# Designing a minibinder against a hemerythrin family protein

The target is a hemerythrin family protein from Ignavibacteriota, or possibly one domain of it. The site spans helices and a loop, with hydrophobic side chains set among charged ones.

Target sequence: MTLMSFGKEQKIGIKEIDDQHKAIVDSVNHLYEIKDHEKKEILDSFNVLLSQLKNHFISEEIFMKEHKVLQFISHKLEHDRALSKYSDYYRKFKINKTPFDADILVSLKNWMENHLIKKDFQLQSYMTKN

Starting 70-residue minibinder: QSEDAEEEAADWIYSDEMYKAYRRIFDIFLELDEEHGNSEEVDEAFDAMLSELDSVYEEQVEKMIARLAQ

Co-folded model of the target and the binder:
Amino acid sequence: MTLMSFGKEQKIGIKEIDDQHKAIVDSVNHLYEIKDHEKKEILDSFNVLLSQLKNHFISEEIFMKEHKVLQFISHKLEHDRALSKYSDYYRKFKINKTPFDADILVSLKNWMENHLIKKDFQLQSYMTKN
Amino acid sequence: QSEDAEEEAADWIYSDEMYKAYRRIFDIFLELDEEHGNSEEVDEAFDAMLSELDSVYEEQVEKMIARLAQ
């Protein structure tokens, strides 16, 4: 069972951003698949996921600055708050303050789906305007 | 004309003043998340703050366009 899907309805029309979304979806599904594997394997895969997420947010923020997106600050605040949450979870898991709970991946899935609808589709209009 | 107003609004949005607003909002919610976890109440407050922030930006652009049209 795949936790998260990615199809045409999730594409915003900016190739680099869409490719990064797909890579993140693949990493989320992989991490869900290995949720009962050894701690080191989960940690390494979670670290890859966080790096992908960070790079993806940077790419969106560069696009927003380049196109002078008026909602830049609110969009960036969503990015930075989410990254703080999932990075803090990773840190606590790494130092044995929490076991790995796959519900964190459901949380990320729900966050990503909502963020796409609320914020990322706004970026599409900036492509066609200029 | 409207493009000039949007560019002026964009210059304001990426200013040092708006970076300070970003830091203040982020620091507030970072502390709330630490204290309360990622509760539904904190999420709702965050969403409300961001909606208000976006409304302020759109209103400023509209005001600039209206002034330039006079």

Nothing here is measured; all structures and outcomes are computed. Each variant is compared with the parent sequence, the best design so far, and substitutions carry forward only where stated.

## Phe26Gln/Asp33Met

Problem: In binder helix 2, Phe26 rests against target Asp80, and Asp33 forms a salt bridge with target Arg81. What do glutamine and methionine do?

Solution: They are predicted to destabilize the complex greatly. No reliable binding arrangement emerges, perhaps because aromatic packing and a charge pair vanish together.

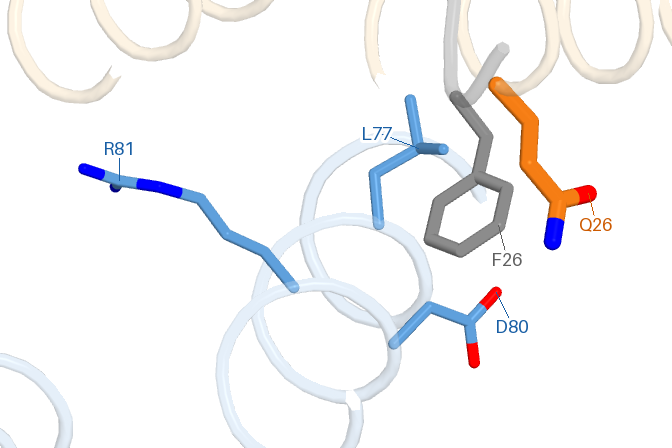
Phe26Gln, old side chain gray and new orange, with target Leu77, Asp80 and Arg81 in blue. The close-ups each come from a single predicted structure, whose polar contacts are dashed; some don't hold up in repeat predictions, and the text doesn't count them.

## Met18Leu/Phe46Tyr

Problem: Binder Met18 (helix 2) grazes target Ile73, while Phe46 (helix 3) meets target Leu77, Glu78 and Arg81. How do leucine and tyrosine fare?

Solution: They are predicted to impair binding severely. Leucine packs against target Ile73, and tyrosine adds a hydrogen bond to the target's Leu77 backbone, so the contacts leave this unexplained.

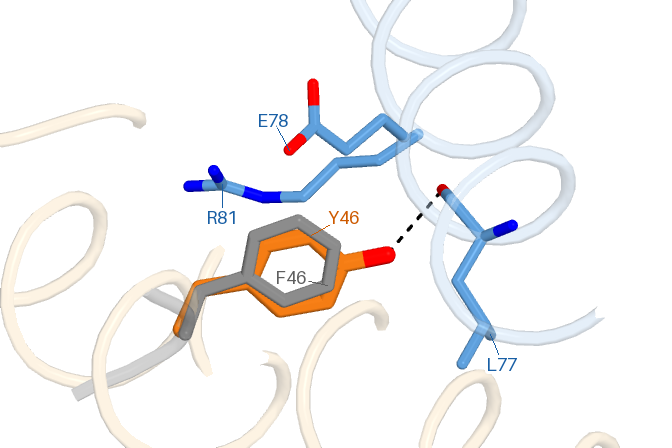
Phe46Tyr with target Leu77, Glu78 and Arg81.

## Ile25Leu/Phe26Glu

Problem: In binder helix 2, Ile25 touches target Leu77 and Phe26 touches target Asp80. What follows with leucine and glutamate?

Solution: The pair is predicted to destabilize the complex strongly. Leucine loses contact. Glutamate reaches target Leu77 but sits near Asp80, where the negative charges probably repel.

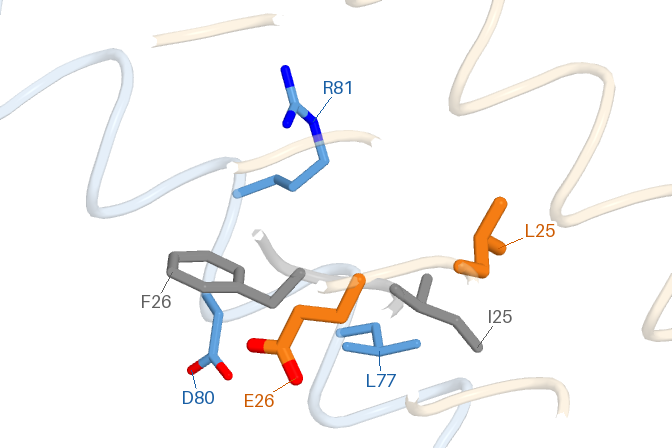
Ile25Leu/Phe26Glu with target Leu77, Asp80 and Arg81.

## Asp47Ile/Leu53Ser

Problem: In binder helix 3, Asp47 pairs with target Lys118 near Glu78, and Leu53 contacts target Ile73 and Ser74. Do isoleucine and serine suit?

Solution: They are predicted to impair binding greatly, leaving the binder's placement uncertain. Removing a salt bridge and hydrophobic bulk may both contribute.

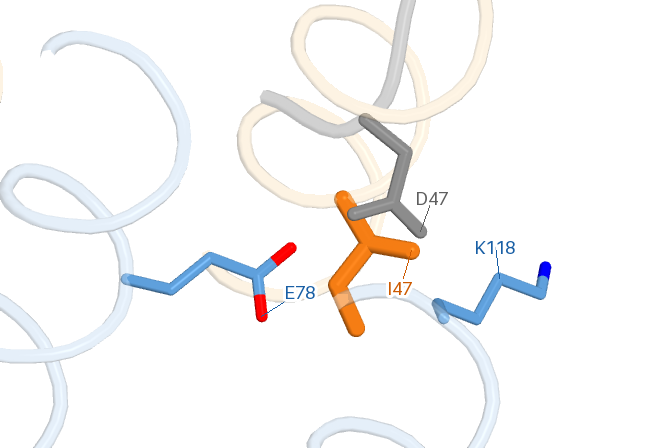
Asp47Ile with target Glu78 and Lys118.

## Ala5Ser/Phe26Arg

Problem: Binder Ala5 (helix 1) has no lasting target contact, and Phe26 lies against target Asp80. What about serine and arginine?

Solution: This variant is predicted to improve binding and becomes the parent sequence. Serine stays unengaged, while arginine packs against target Leu77 and Asp80. Its positive charge plausibly suits the aspartate, though no salt bridge appears.

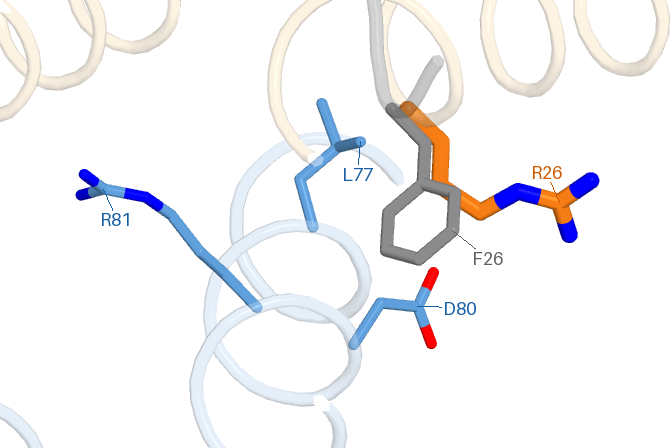
Phe26Arg with target Leu77, Asp80 and Arg81.

## Tyr14Phe/Phe46Met

Problem: Binder Tyr14 (helix 1) hydrogen-bonds to the target backbone at Met64 and Val69, and Phe46 covers target Leu77, Glu78 and Arg81. Can phenylalanine and methionine stand in?

Solution: They are predicted to destabilize the complex severely. The binder shifts, phenylalanine disengages, and methionine retains only target Arg81. Tyrosine's hydroxyl probably helps anchor helix 1.

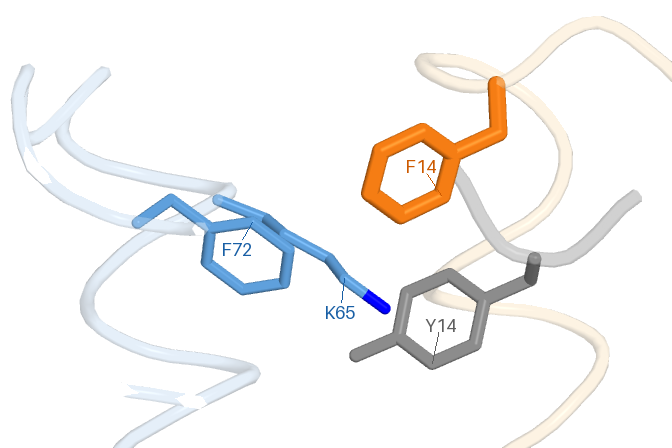
Tyr14Phe with target Lys65 and Phe72, the old binder overlaid on the new pose.

## Leu50Tyr/Tyr57Ala

Problem: Binder Leu50 (helix 3) contacts target Ser74, Leu77 and Glu78, and loop residue Tyr57 touches target Leu70. What if the first grows and the second shrinks?

Solution: The variant is predicted to impair binding. Tyrosine keeps only target Ser74, and alanine loses contact. The ring may fit leucine's space poorly.

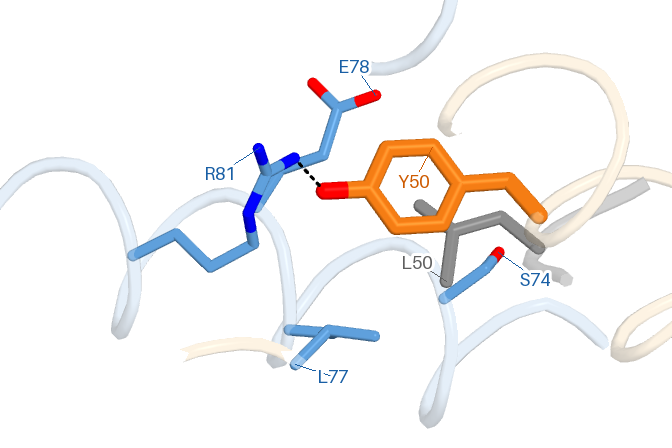
Leu50Tyr with target Ser74, Leu77, Glu78 and Arg81.

## Tyr22Trp/Asn38Val

Problem: Binder Tyr22 (helix 2) lies against target Ile73, Lys76 and Leu77 and hydrogen-bonds to Asp80. Binder loop residue Asn38 skims target Lys85. How do tryptophan and valine compare?

Solution: They are predicted to impair binding greatly, and no dependable arrangement results. Tryptophan may be too bulky, and it lacks the hydroxyl.

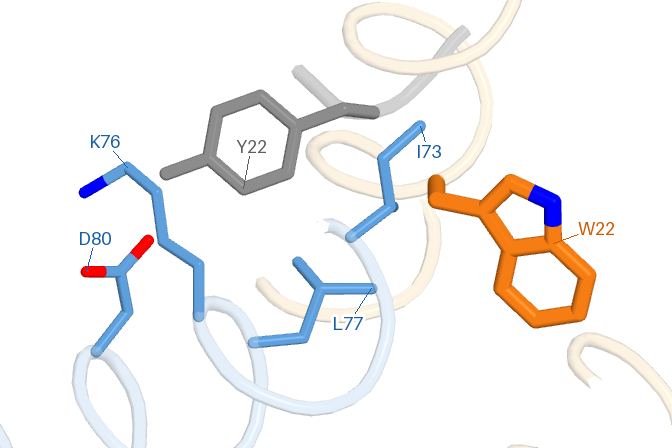
Tyr22Trp with target Ile73, Lys76, Leu77 and Asp80.

## Asp47Ser/Leu53Tyr

Problem: Binder Asp47 pairs with target Lys118, while Leu53 now only brushes target Ile73 and Leu77. What do serine and tyrosine bring?

Solution: They are predicted to destabilize the complex. Tyrosine packs against target Ile73, but serine gives up the salt bridge, possibly outweighing that gain.

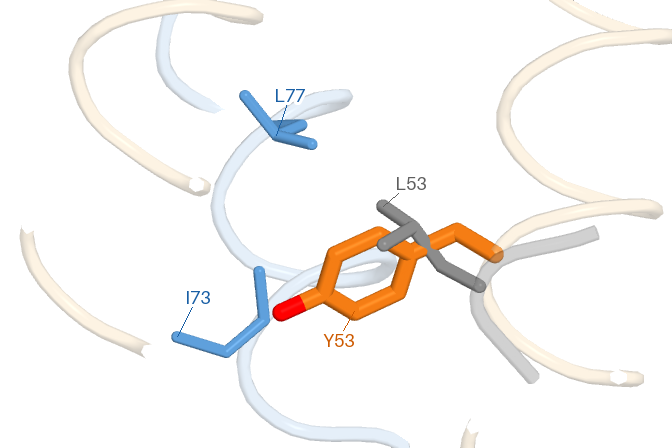
Leu53Tyr with target Ile73 and Leu77.

## Tyr22Ala/Leu53Phe

Problem: Binder Tyr22 spans target Ile73, Lys76, Leu77 and Asp80, whereas Leu53 makes glancing contact. Can a ring at 53 replace the one at 22?

Solution: The exchange is predicted to impair binding. Both new residues contact only target Ile73, which probably cannot replace tyrosine's broad packing and hydrogen bond.

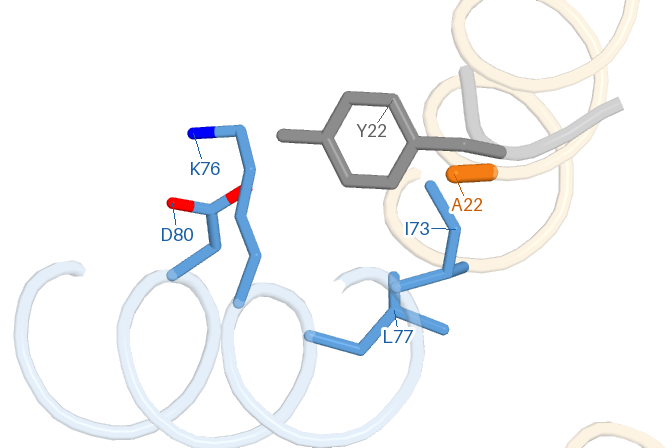
Tyr22Ala with target Ile73, Lys76, Leu77 and Asp80.

## Asp47Glu/Tyr57Lys

Problem: Binder Asp47 bridges to target Lys118 near Glu78, and Tyr57 touches target Leu70. What happens with a longer acid and a lysine?

Solution: The variant is predicted to stabilize the complex and becomes the parent sequence. Glutamate keeps the salt bridge and acidic neighbor, while lysine has no steady partner. Repacking may help: binder Ala9, Leu30 and Leu53 gain target Leu70, Arg81 and Ile73 respectively, though other contacts lapse.

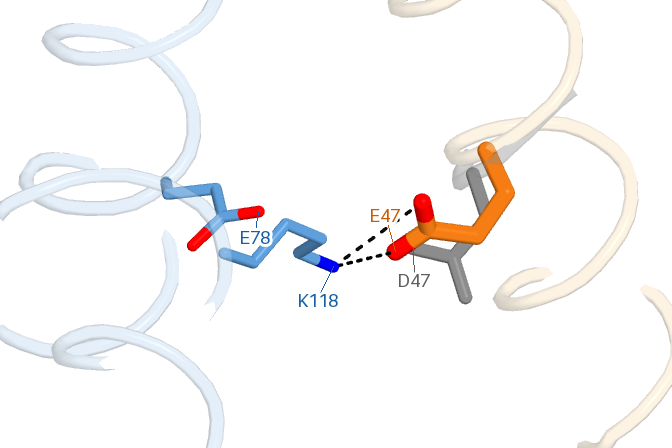
Asp47Glu with target Glu78 and Lys118.

## Glu7Ala/Tyr14Leu

Problem: In binder helix 1, Glu7 currently has no steady partner, while Tyr14 bonds to the target backbone and contacts target Lys65, Lys68, Val69 and Phe72. Do alanine and leucine serve?

Solution: They are predicted to impair binding. Leucine retains target Lys68 and Phe72, but its side chain cannot hydrogen-bond, a likely cost.

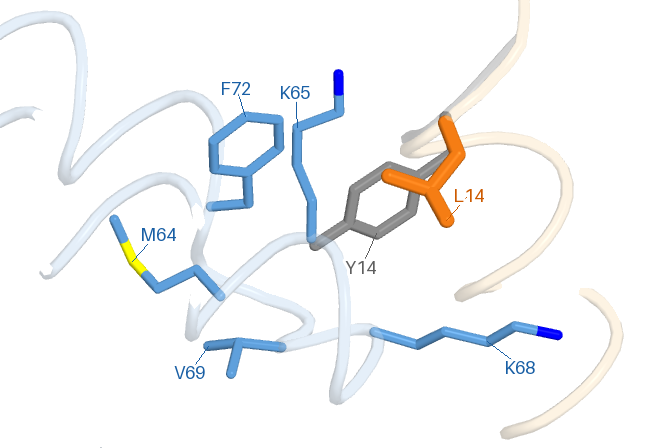
Tyr14Leu with target Met64, Lys65, Lys68, Val69 and Phe72.

## Phe29Leu/Asp54Gly

Problem: Binder Phe29 (helix 2) grazes target Arg81. Binder Asp54 (helix 3) touches target Gln71, hydrogen-bonds to Ser74 and pairs with Lys119. What if both shrink?

Solution: This is predicted to destabilize the complex greatly. Leucine gains target Leu77, but glycine loses aspartate's contacts and may loosen its helix.

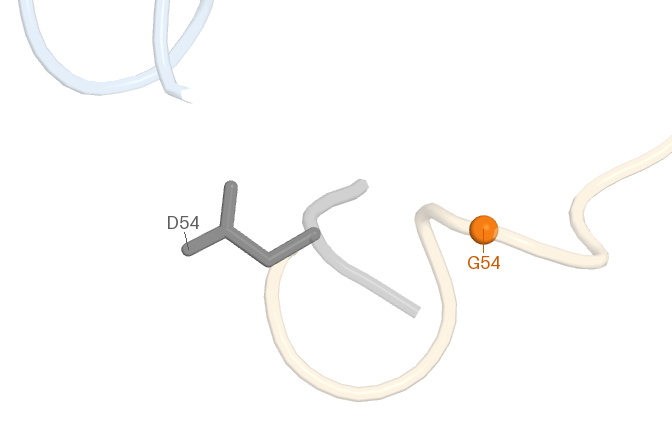
Asp54Gly, the old binder overlaid on the new pose.

## Asp43Gln/Glu47Tyr

Problem: In binder helix 3, Asp43 and Glu47 form salt bridges with target Arg81 and Lys118 respectively. How do neutral replacements fare?

Solution: They are predicted to impair binding severely, with no convincing placement of the binder. Losing both charge pairs together may be responsible.

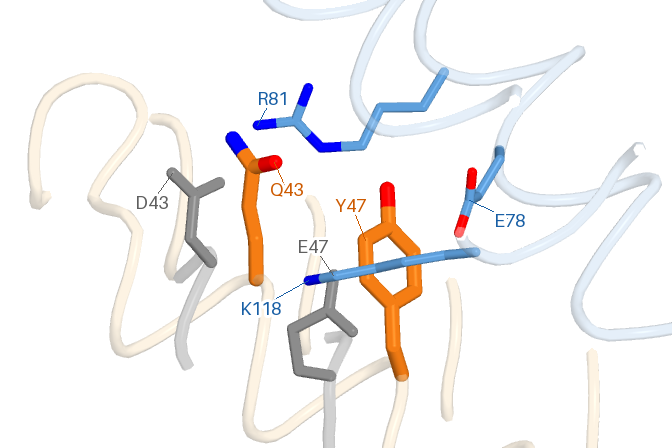
Asp43Gln/Glu47Tyr with target Glu78, Arg81 and Lys118.

## Tyr22Phe/Arg26Glu

Problem: Binder Tyr22 hydrogen-bonds to target Lys76 and Asp80, and binder Arg26 also touches that aspartate. What follows from removing the hydroxyl and reversing the charge?

Solution: The variant is predicted to destabilize the complex strongly. Phenylalanine keeps most packing but no hydrogen bonds, and glutamate probably repels target Asp80.

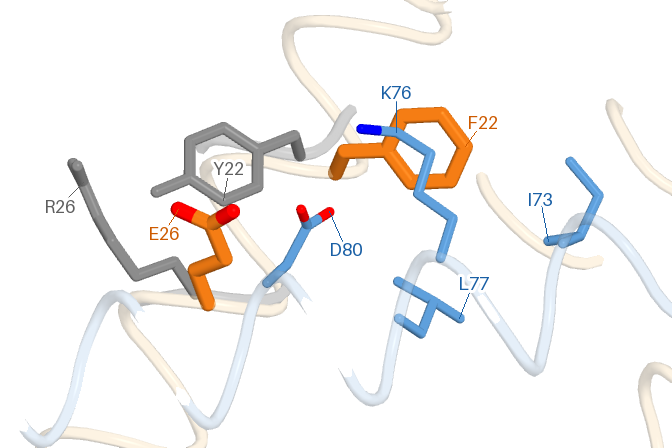
Tyr22Phe/Arg26Glu with target Ile73, Lys76, Leu77 and Asp80, the old binder overlaid on the new pose.

## Ile13Val/Tyr22Gln

Problem: Binder Ile13 (helix 1) skims target Val69, Leu70, Phe72 and Ile73, while Tyr22 both packs against and bonds to target Asp80. Are valine and glutamine suitable?

Solution: They are predicted to impair binding. Valine's contacts stay light. Glutamine still touches target Ile73, Lys76 and Leu77 and bonds to Asp80, suggesting that the ring or the lost Lys76 hydrogen bond matters.

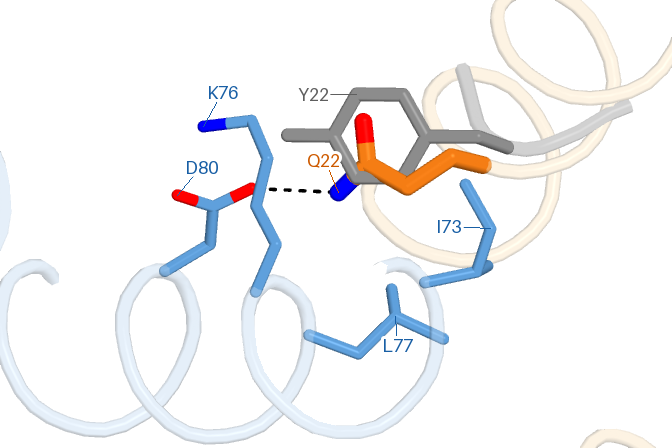
Tyr22Gln with target Ile73, Lys76, Leu77 and Asp80.

## Asn38Tyr/Asp43Ser

Problem: Binder Asn38 hardly reaches target Lys85, and Asp43 pairs with target Arg81. What do tyrosine and serine change?

Solution: They are predicted to improve binding, giving a new parent sequence. Tyrosine lies against target Ser84, Lys85 and Asp88, and serine hydrogen-bonds to target Arg81. The wider interface probably offsets the lost salt bridge.

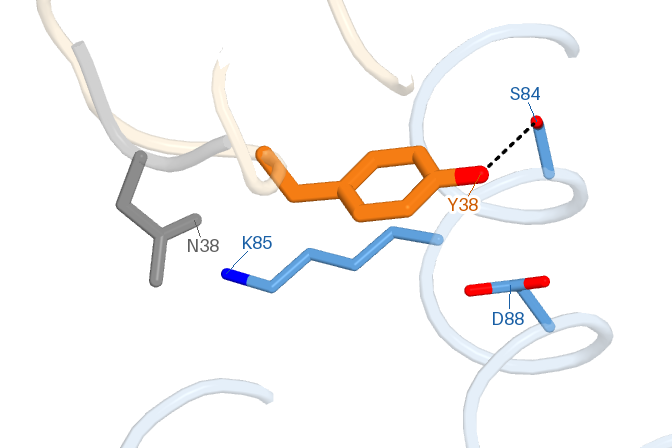
Asn38Tyr with target Ser84, Lys85 and Asp88.

## Asp4Glu/Ala9Gly

Problem: In binder helix 1, Asp4 has no steady partner and Ala9 brushes target Leu70. Do glutamate and glycine matter?

Solution: They are predicted to destabilize the complex greatly. Neither engages the target, the binder shifts, and its Ile13 loses target Phe72 and Ile73. Glycine may weaken the helix.

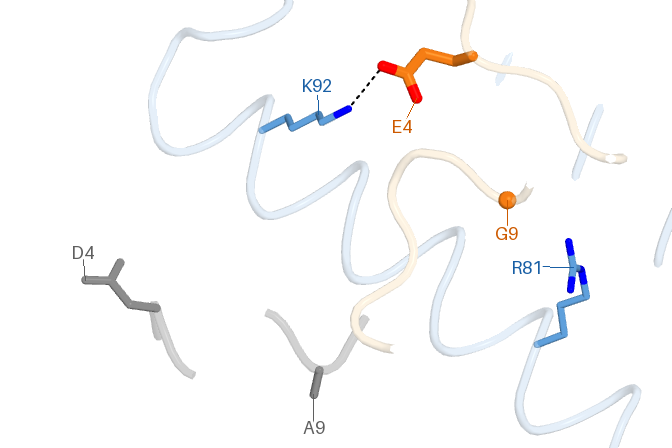
Asp4Glu/Ala9Gly with target Arg81 and Lys92, the old binder overlaid on the new pose.

## Trp12Leu/Ser39Thr

Problem: Neither binder Trp12 (helix 1) nor Ser39 (loop) consistently touches the target. What happens with leucine and threonine?

Solution: They are predicted to impair binding severely, leaving no trustworthy arrangement. Interface contacts do not explain this; the binder's own fold may suffer.

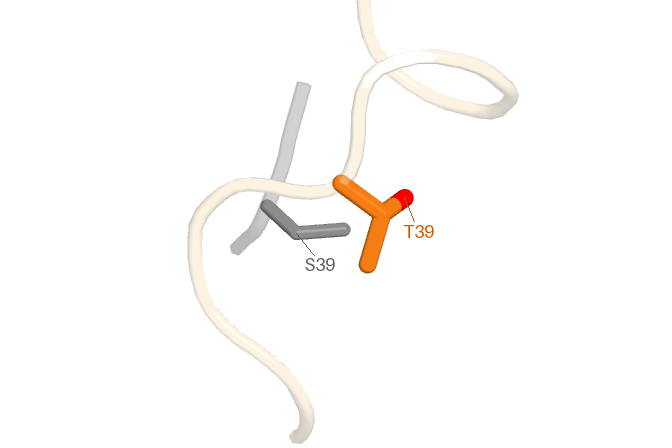
Ser39Thr, the variant overlaid on the earlier design's pose.

## Ala5Ser/Phe26Arg/Asn38Tyr/Asp43Ser/Asp47Glu/Tyr57Lys

The best design carries these substitutions, which together are predicted to improve binding greatly over the start.

Final sequence: QSEDSEEEAADWIYSDEMYKAYRRIRDIFLELDEEHGYSEEVSEAFEAMLSELDSVKEEQVEKMIARLAQ

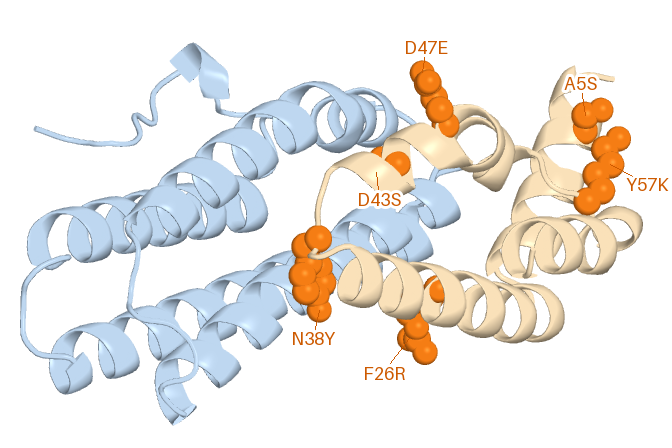
The final complex, target pale blue and binder pale orange, with substituted side chains as orange spheres.

## What this target wants

Substitutions come in pairs, so individual roles are inferred. The predictions favor tyrosines at binder positions 14 and 22, combining packing with hydrogen bonds to the target backbone and, from 22, to target Asp80. They also favor binder Arg26 beside that aspartate, Tyr38 against target Lys85, and Asp33 and Ser43 engaging target Arg81. Along binder helix 3, they favor keeping Phe46, Leu50, Leu53, an acid at 47, and Asp54 bonded to target Ser74.

They disfavor an acid at binder position 26, replacing Tyr14 or Tyr22, and glycine within helices, and they suggest caution even at residues without steady target contact, such as binder Trp12.